# Fitting a nanobody to ribosomal protein L9

The target is protein L9 of the 50S ribosomal subunit of Pseudovibrio, or possibly one domain of it.

Target sequence: MAAKMKIEILKRTVCGGEPVAPGDVVNASEKDAKFLINMKKAETTTRRVGKAKAGEKPKEEDEPAGD

The site spans strands, part of a helix and several loops. It mixes charged residues such as Glu8, Lys40 and Glu43 with nonpolar ones such as Leu10 and Pro22, and includes an acidic tail from Glu60 to Asp67.

The binder is a 126-residue nanobody that starts without a reliable pose on the target.

Starting sequence: QVQLQESGGGLVQAGGSLRLSCAASERLSDDAAVGWFRQGPGKEREFAAAIRVEVGRTYYADSVKGRFTISRDNDKNTVYLQMNSLKPDDTAVYYCAASQEILVRSELNVNGFAYWGQGTQVTVSS

Folding the sequences together gives this model.
């Protein structure tokens, strides 16, 4: 069974054959997610899946930075 | 080369508020992150807050979460740190820092940021 990882897009790219934009949260295959994370185009997230809305003020993220 | 200038520091009573500003000498890249770090007397410089400039995603240290709010105004090349409910332990020199390259969450530390301001003193009296 292919595992999925929930990621937030950091840089405009393609994921699973679909264009994705900074701020989008998607479920991706483990392979696609690891590739994008290694390229610094995505990171793991606990946020809900969805597209970033144009013109909306960004919401605060509580997650602390790592050491 | 990007230069950063902090302002807004000062002396404030415990429970009070201050708003710090960090002005960049030019528009930062779409990949940029800006962070605030602080160094109290006899302590190491520590992360307080960061924002991804393009999307506005924010990150906070547990010690300031709920009291500090980081925000940005990209038209003015400026990032702000609103500090509320200040405590004497918040007394520190506050530094603005920036990266022109994407920093992942684990890189939001003193070693990940390439450009640093001179710092502004915040003193919270009891």
């Amino acid at each position: 069974m292919a595992a999925k990882m929930k990621i937030e897009i950091l840089k405009r790219t393609v994921c699973g054959g679909e264009p994705v934009a900074p701020g989008d949260v998607v479920n991706a295959s483990e392979k696609d997610a690891k590739f994008l994370i290694n390229m610094k185009k995505a990171e793991t997230t606990t946020r809900r899946v969805g597209k970033a809305k144009a013109g909306e003020k960004p919401k605060e993220e509580d997650e602390p930075a790592g050491d | 080369q990007v230069q950063l200038q902090e302002s807004g520091g000062g002396l404030v009573q415990a429970g009070g508020s201050l708003r710090l500003s960090c002005a960049a000498s030019e528009r930062l890249s779409d990949d940029a992150a800006v962070g605030w770090f602080r160094q109290g007397p006899g302590k190491e410089r520590e992360f307080a807050a960061a924002i991804r400039v393009e999307v506005g995603r924010t990150y906070y240290a547990d010690s300031v979460k709920g009291r500090f709010t980081i925000s940005r105004d990209n038209d003015k090349n400026t990032v702000y740190l609103q500090m509320n409910s200040l405590k004497p332990d918040d007394t520190a020199v506050y530094y603005c820092a920036a990266s022109q390259e994407i920093l992942v969450r684990s890189e939001l530390n003193v070693n990940g940021f390439a450009y640093w301001g001179q710092g502004t003193q915040v003193t919270v009296s009891s």

Numbering is sequential along each chain, and CDR1, CDR2 and CDR3 are the nanobody's binding loops. All structures and binding effects here are computed from a model's assessment of the interface, not measured. Each candidate makes replacements in the baseline, the best binder so far.

## Leucine in place of Arg57, lysine in place of Ser106

Is binding better after these replacements, or not?

Prediction: Not better; about the same. CDR2 loses a positive charge and CDR3 gains one, but neither design docks clearly enough to show contacts.

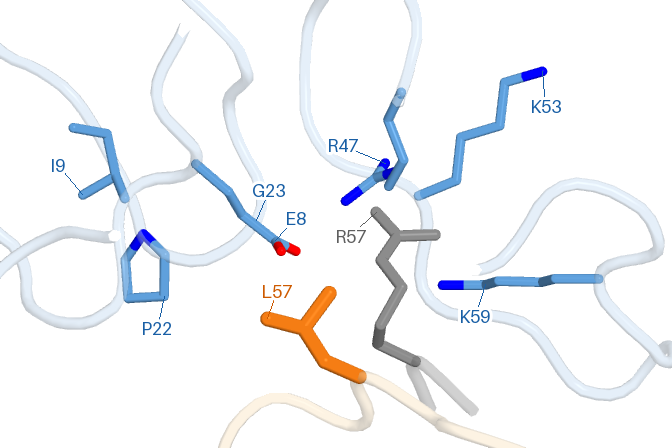
Leucine in place of Arg57 near target Glu8 and Arg47, with the old side chain gray, the new one orange and target residues blue. Each close-up shows one of several predicted models, with close polar atoms joined by dashes; the text goes by what most predictions agree on, which may be fewer bonds.

## Methionine in place of Tyr59, leucine in place of Arg105

What does this pair do to affinity?

Prediction: Nothing meaningful. CDR2 and CDR3 each give up a polar group, and the binder's placement stays uncertain.

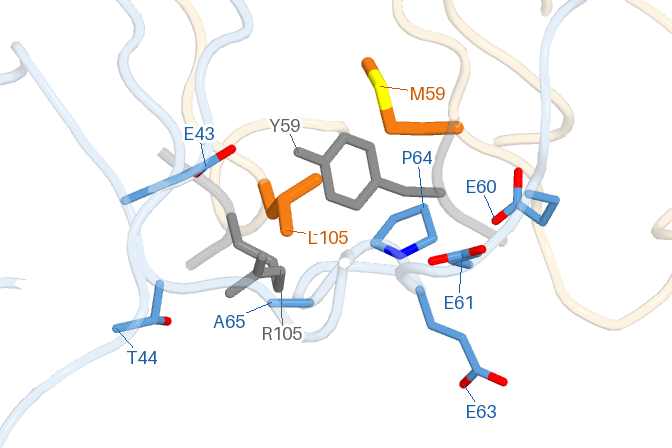
Methionine in place of Tyr59 and leucine in place of Arg105, with target Glu43 and Glu63.

## Leucine in place of Tyr59, phenylalanine in place of Ser106

Do these hydrophobic replacements impair binding?

Prediction: Yes, binding is impaired. With no dependable pose before or after, contacts cannot say why.

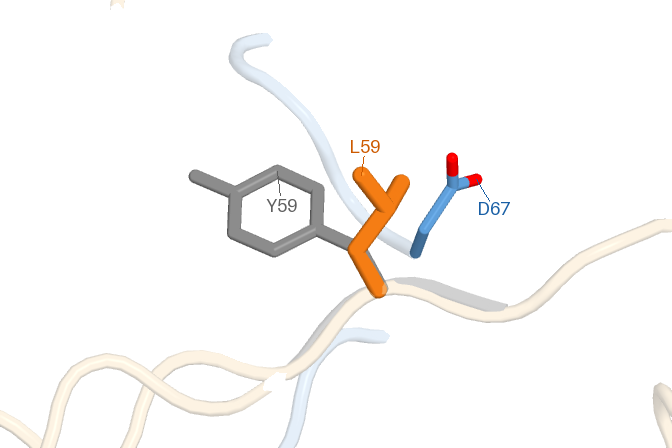
Leucine in place of Tyr59 near target Asp67, with the old binder laid onto the new pose.

## Tyrosine in place of Val104

Does this candidate bind less or more avidly than the baseline?

Prediction: About equally avidly. The CDR3 tyrosine does find a defined position, hydrogen-bonding to the backbone of target Ile37 and resting against target Lys40, but it is not carried forward.

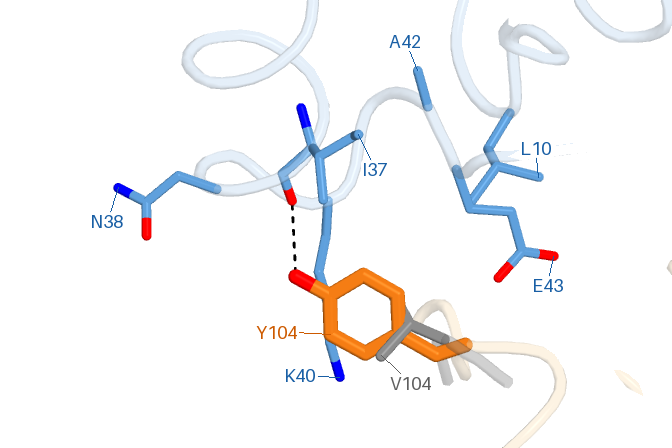
Tyrosine in place of Val104, with target Ile37 and Lys40.

## Proline in place of Asp31, serine in place of Glu107

Is binding enhanced by removing these acidic side chains from CDR1 and CDR3?

Prediction: No, diminished. Lost attraction to the target's basic residues is a possible cause, though neither design offers a trustworthy pose to check.

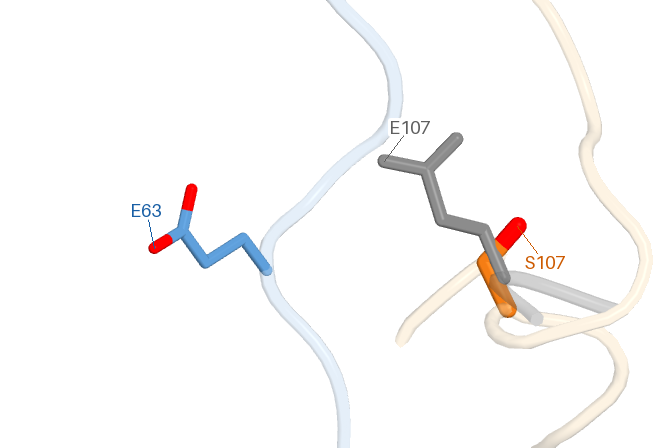
Serine in place of Glu107 near target Glu63, with the old binder laid onto the new pose.

## Asparagine in place of Tyr59

How does binding shift, if at all, with this smaller polar residue in CDR2?

Prediction: It shifts upward, and this candidate becomes the baseline. The binder now has a defined pose, although Asn59 only grazes target Asp62, too little to explain the gain.

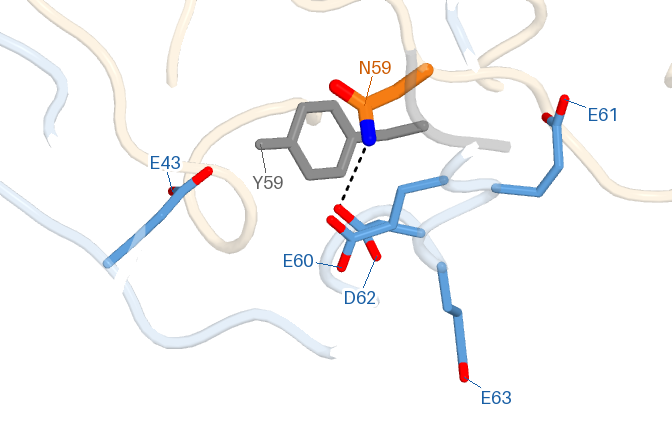
Asparagine in place of Tyr59, with target Glu60 through Glu63.

## Tyrosine in place of Val104, alongside Asn59

Is binding better with this tyrosine on the new baseline, or not?

Prediction: It is worse. Val104 lies against target Lys40, whereas tyrosine leaves the pose uncertain. The same replacement is neutral in the starting design, so its effect appears to depend on context.

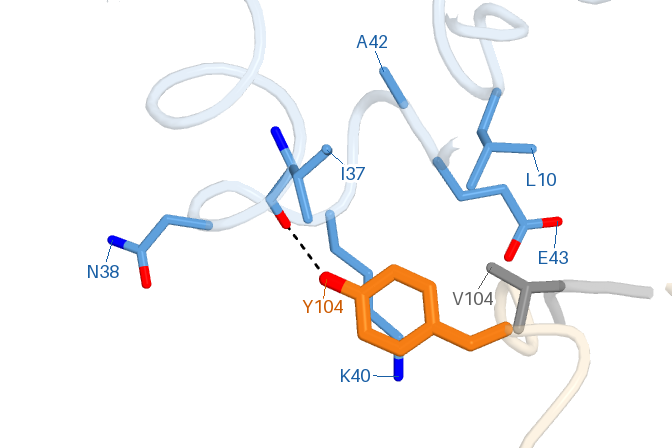
Tyrosine in place of Val104, with target Ile37, Lys40 and Glu43.

## Serine in place of Val55

What does this CDR2 replacement do to affinity?

Prediction: It raises it, and Ser55 is kept. Valine touches target Leu10 and Pro22, while serine retains only Pro22. The pose shifts: binder Glu54 gains a salt bridge to target Arg12, binder Ile102 trades packing on target Lys40 for a backbone hydrogen bond, and binder Phe47 moves from target Pro64 to Ala65. The smaller side chain may allow these polar pairings to form.

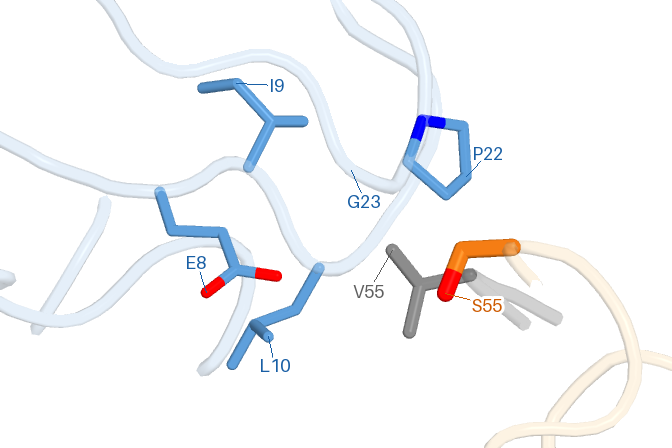
Serine in place of Val55, with target Leu10 and Pro22.

## Tyrosine in place of Arg57

Does an aromatic ring at this CDR2 position impair binding?

Prediction: Yes, it does. Tyrosine still contacts target Glu8 and Arg47, and removes a like charge near the latter, but forfeits arginine's salt bridges to target Glu8 and Asp62. As the pose moves, binder Arg52 reaches target Leu10, while binder Phe47 and Arg105 lose contacts with the tail. The bridges seem to outweigh the repulsion.

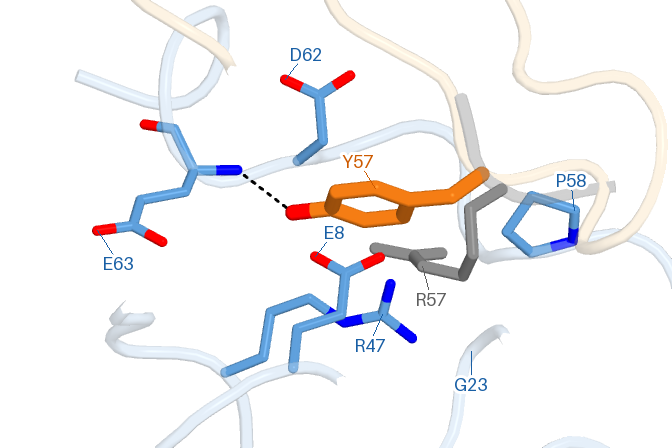
Tyrosine in place of Arg57, with target Glu8, Arg47 and Asp62.

## Aspartate in place of Gly56

Does this candidate bind less or more avidly than the baseline?

Prediction: About equally avidly, so Gly56 stays. Neither residue makes lasting contact with the target, which probably explains why CDR2 tolerates the charge.

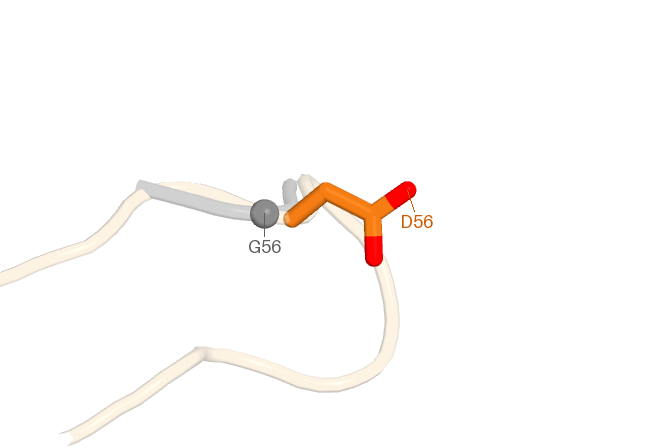
Aspartate in place of Gly56, with no target residue close enough to draw.

## Isoleucine in place of Gly56, histidine in place of Val104

Is binding enhanced by this pair?

Prediction: No, greatly diminished. Val104 sits against target Lys40 and Glu43 in the baseline, but the candidate has no reliable pose. Either disturbed packing there or a less flexible CDR2 could be responsible.

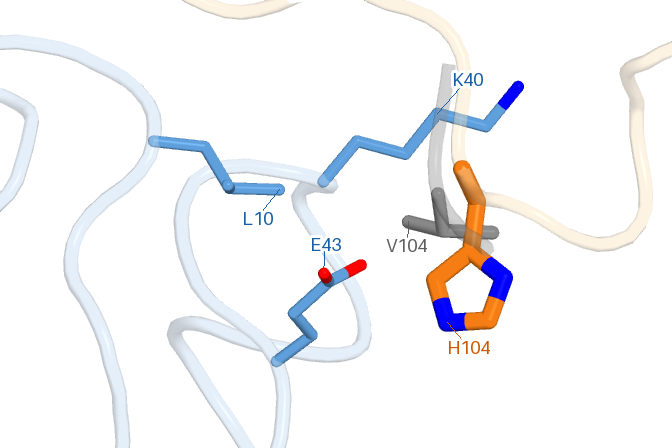
Histidine in place of Val104, with target Leu10, Lys40 and Glu43.

## Leucine in place of Gly56, tyrosine in place of Arg105

How does binding shift, if at all, with these replacements?

Prediction: It shifts downward. Arg105 in CDR3 forms salt bridges with target Glu43 and Glu63 and hydrogen bonds with the backbones of target Thr44 and Gly66. Tyrosine keeps only a backbone hydrogen bond to Glu43, and the altered pose takes binder Phe47 and Leu108 off target Ala65. Position 56 still has no stable contact, making the lost arginine the likelier cause.

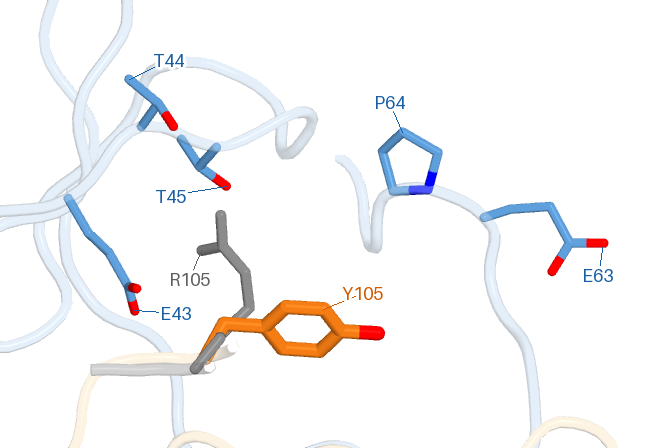
Tyrosine in place of Arg105, with target Glu43, Thr44 and Glu63.

## Tyrosine in place of Val104, isoleucine in place of Leu108

Is binding better after these CDR3 replacements, or not?

Prediction: Better, yes, and both join the baseline. In a shifted pose, Tyr104 keeps valine's contact with target Lys40, gives up target Glu43 and hydrogen-bonds to the backbone of target Ile37. Ile108 stays on target Ala65 and adds a backbone-to-backbone hydrogen bond with target Gly66. Both bonds may help, but neither replacement is tested alone on this baseline.

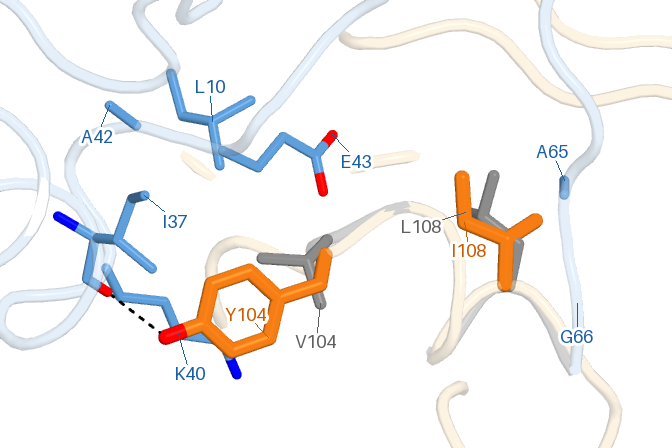
Tyrosine in place of Val104 and isoleucine in place of Leu108, with target Ile37, Lys40, Ala65 and Gly66.

## Glutamate in place of Tyr104, glutamine in place of Ile108

What do these polar replacements do to affinity?

Prediction: They lower it sharply, and the pose becomes uncertain. Glutamate could in principle pair with target Lys40, but the old side chains' packing against target Lys40 and Ala65 seems more valuable.

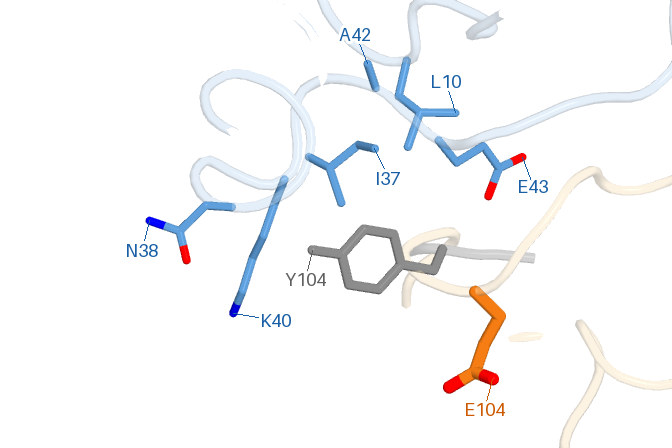
Glutamate in place of Tyr104, with target Ile37 and Lys40.

## Leucine in place of Arg57

Does this replacement on its own impair binding?

Prediction: Yes, severely. Leucine cannot keep the salt bridge to target Glu8, and no dependable pose remains. The first candidate may tolerate it because the starting design has no settled interface to lose.

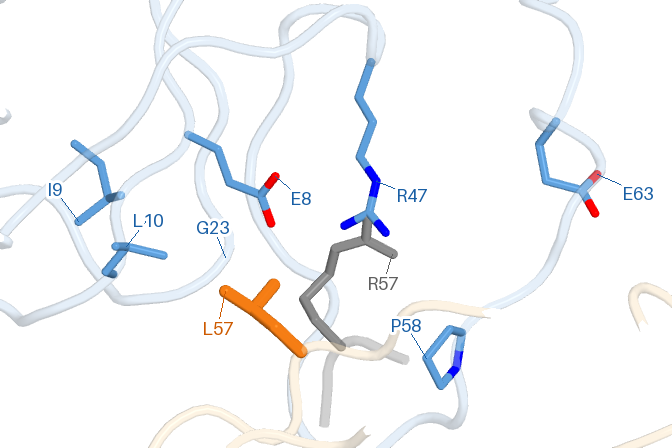
Leucine in place of Arg57, with target Glu8 and Arg47.

## Glutamate in place of Leu103

Does this CDR3 candidate bind less or more avidly than the baseline?

Prediction: Far less avidly, with no clear pose. Leu103 only brushes target Leu10 and Lys40, so contacts do not explain so large a loss. Perhaps it supports the loop's shape.

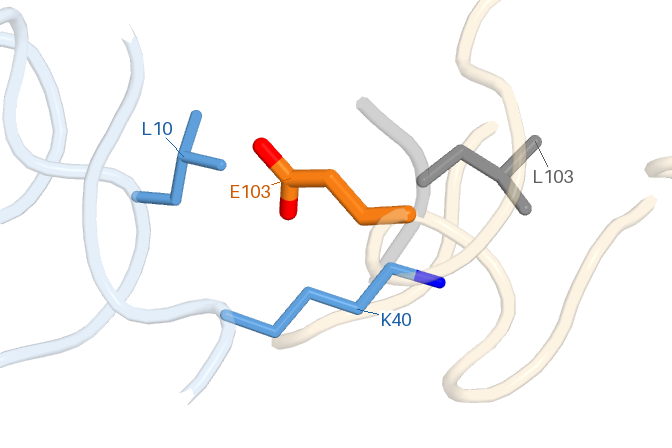
Glutamate in place of Leu103, laid onto the earlier pose near target Leu10 and Lys40.

## Histidine in place of Arg52, threonine in place of Asn109

Is binding enhanced by these CDR2 and CDR3 replacements?

Prediction: No, greatly diminished, and the placement is no longer reliable. Arg52 forms a salt bridge with target Glu43, while Asn109 merely skims target Gly66 and Asp67. The shorter, mostly neutral histidine is the likelier cause, though it is not isolated.

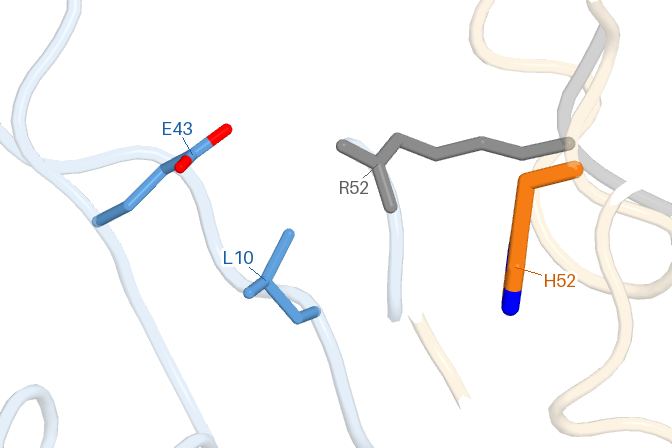
Histidine in place of Arg52, with target Leu10 and Glu43.

## Valine in place of Ile102, phenylalanine in place of Ile108

How does binding shift, if at all, with this CDR3 pair?

Prediction: It shifts upward, and both are kept. Val102 preserves the packing on target Leu10 and Lys11 and the backbone hydrogen bond to target Lys40. Phe108 remains on target Ala65 but loses the bond to target Gly66. The pose adjusts, bringing binder Arg52 against target Leu10. Better overall packing is plausible, but the credit cannot be divided.

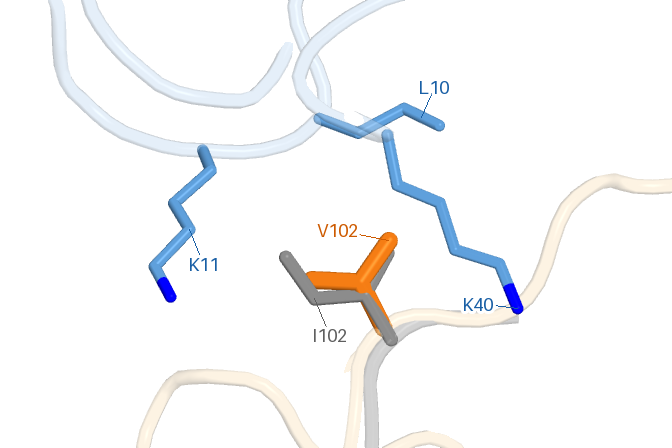
Valine in place of Ile102, with target Leu10, Lys11 and Lys40.

## What this target wants from a binder

The best design carries Ser55, Asn59, Val102, Tyr104 and Phe108. It is predicted to bind far better than the start, with moderate confidence in its interface.

Final sequence: QVQLQESGGGLVQAGGSLRLSCAASERLSDDAAVGWFRQGPGKEREFAAAIRVESGRTNYADSVKGRFTISRDNDKNTVYLQMNSLKPDDTAVYYCAASQEVLYRSEFNVNGFAYWGQGTQVTVSS

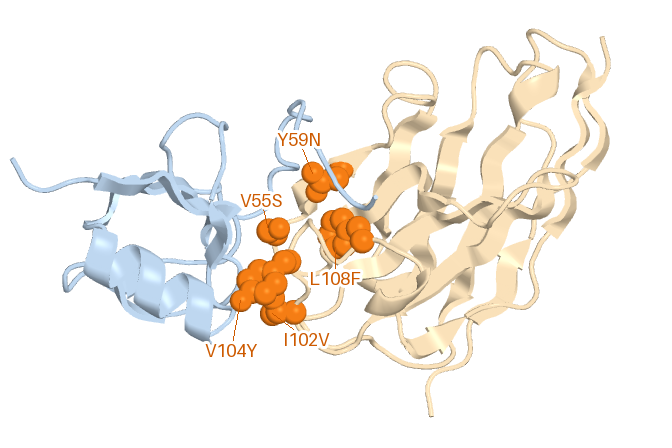
The final complex, with the target pale blue, the binder pale orange and side chains that differ from the start as orange spheres.

The predictions favor arginines facing the target's acids: binder Arg57 for Glu8, Arg52 for Glu43, and Arg105 for Glu43 and Glu63. In return, binder Asp31, Glu54 and Glu107 pair with target Lys11, Arg12 and Lys40, respectively.

Around these charges, they favor small polar residues at binder positions 55 and 59 and nonpolar ones in CDR3: valine at 102 against target Leu10, leucine at 103, and phenylalanine at 108 against target Ala65. Tyrosine at 104 reaches the backbone of target Ile37, but brings a predicted gain only when paired with a change at 108.

The predictions argue against removing the interface arginines or putting glutamate into the 103–104 stretch. Position 56 tolerates aspartate without benefit, while bulky nonpolar residues there appear only in pairs expected to weaken binding.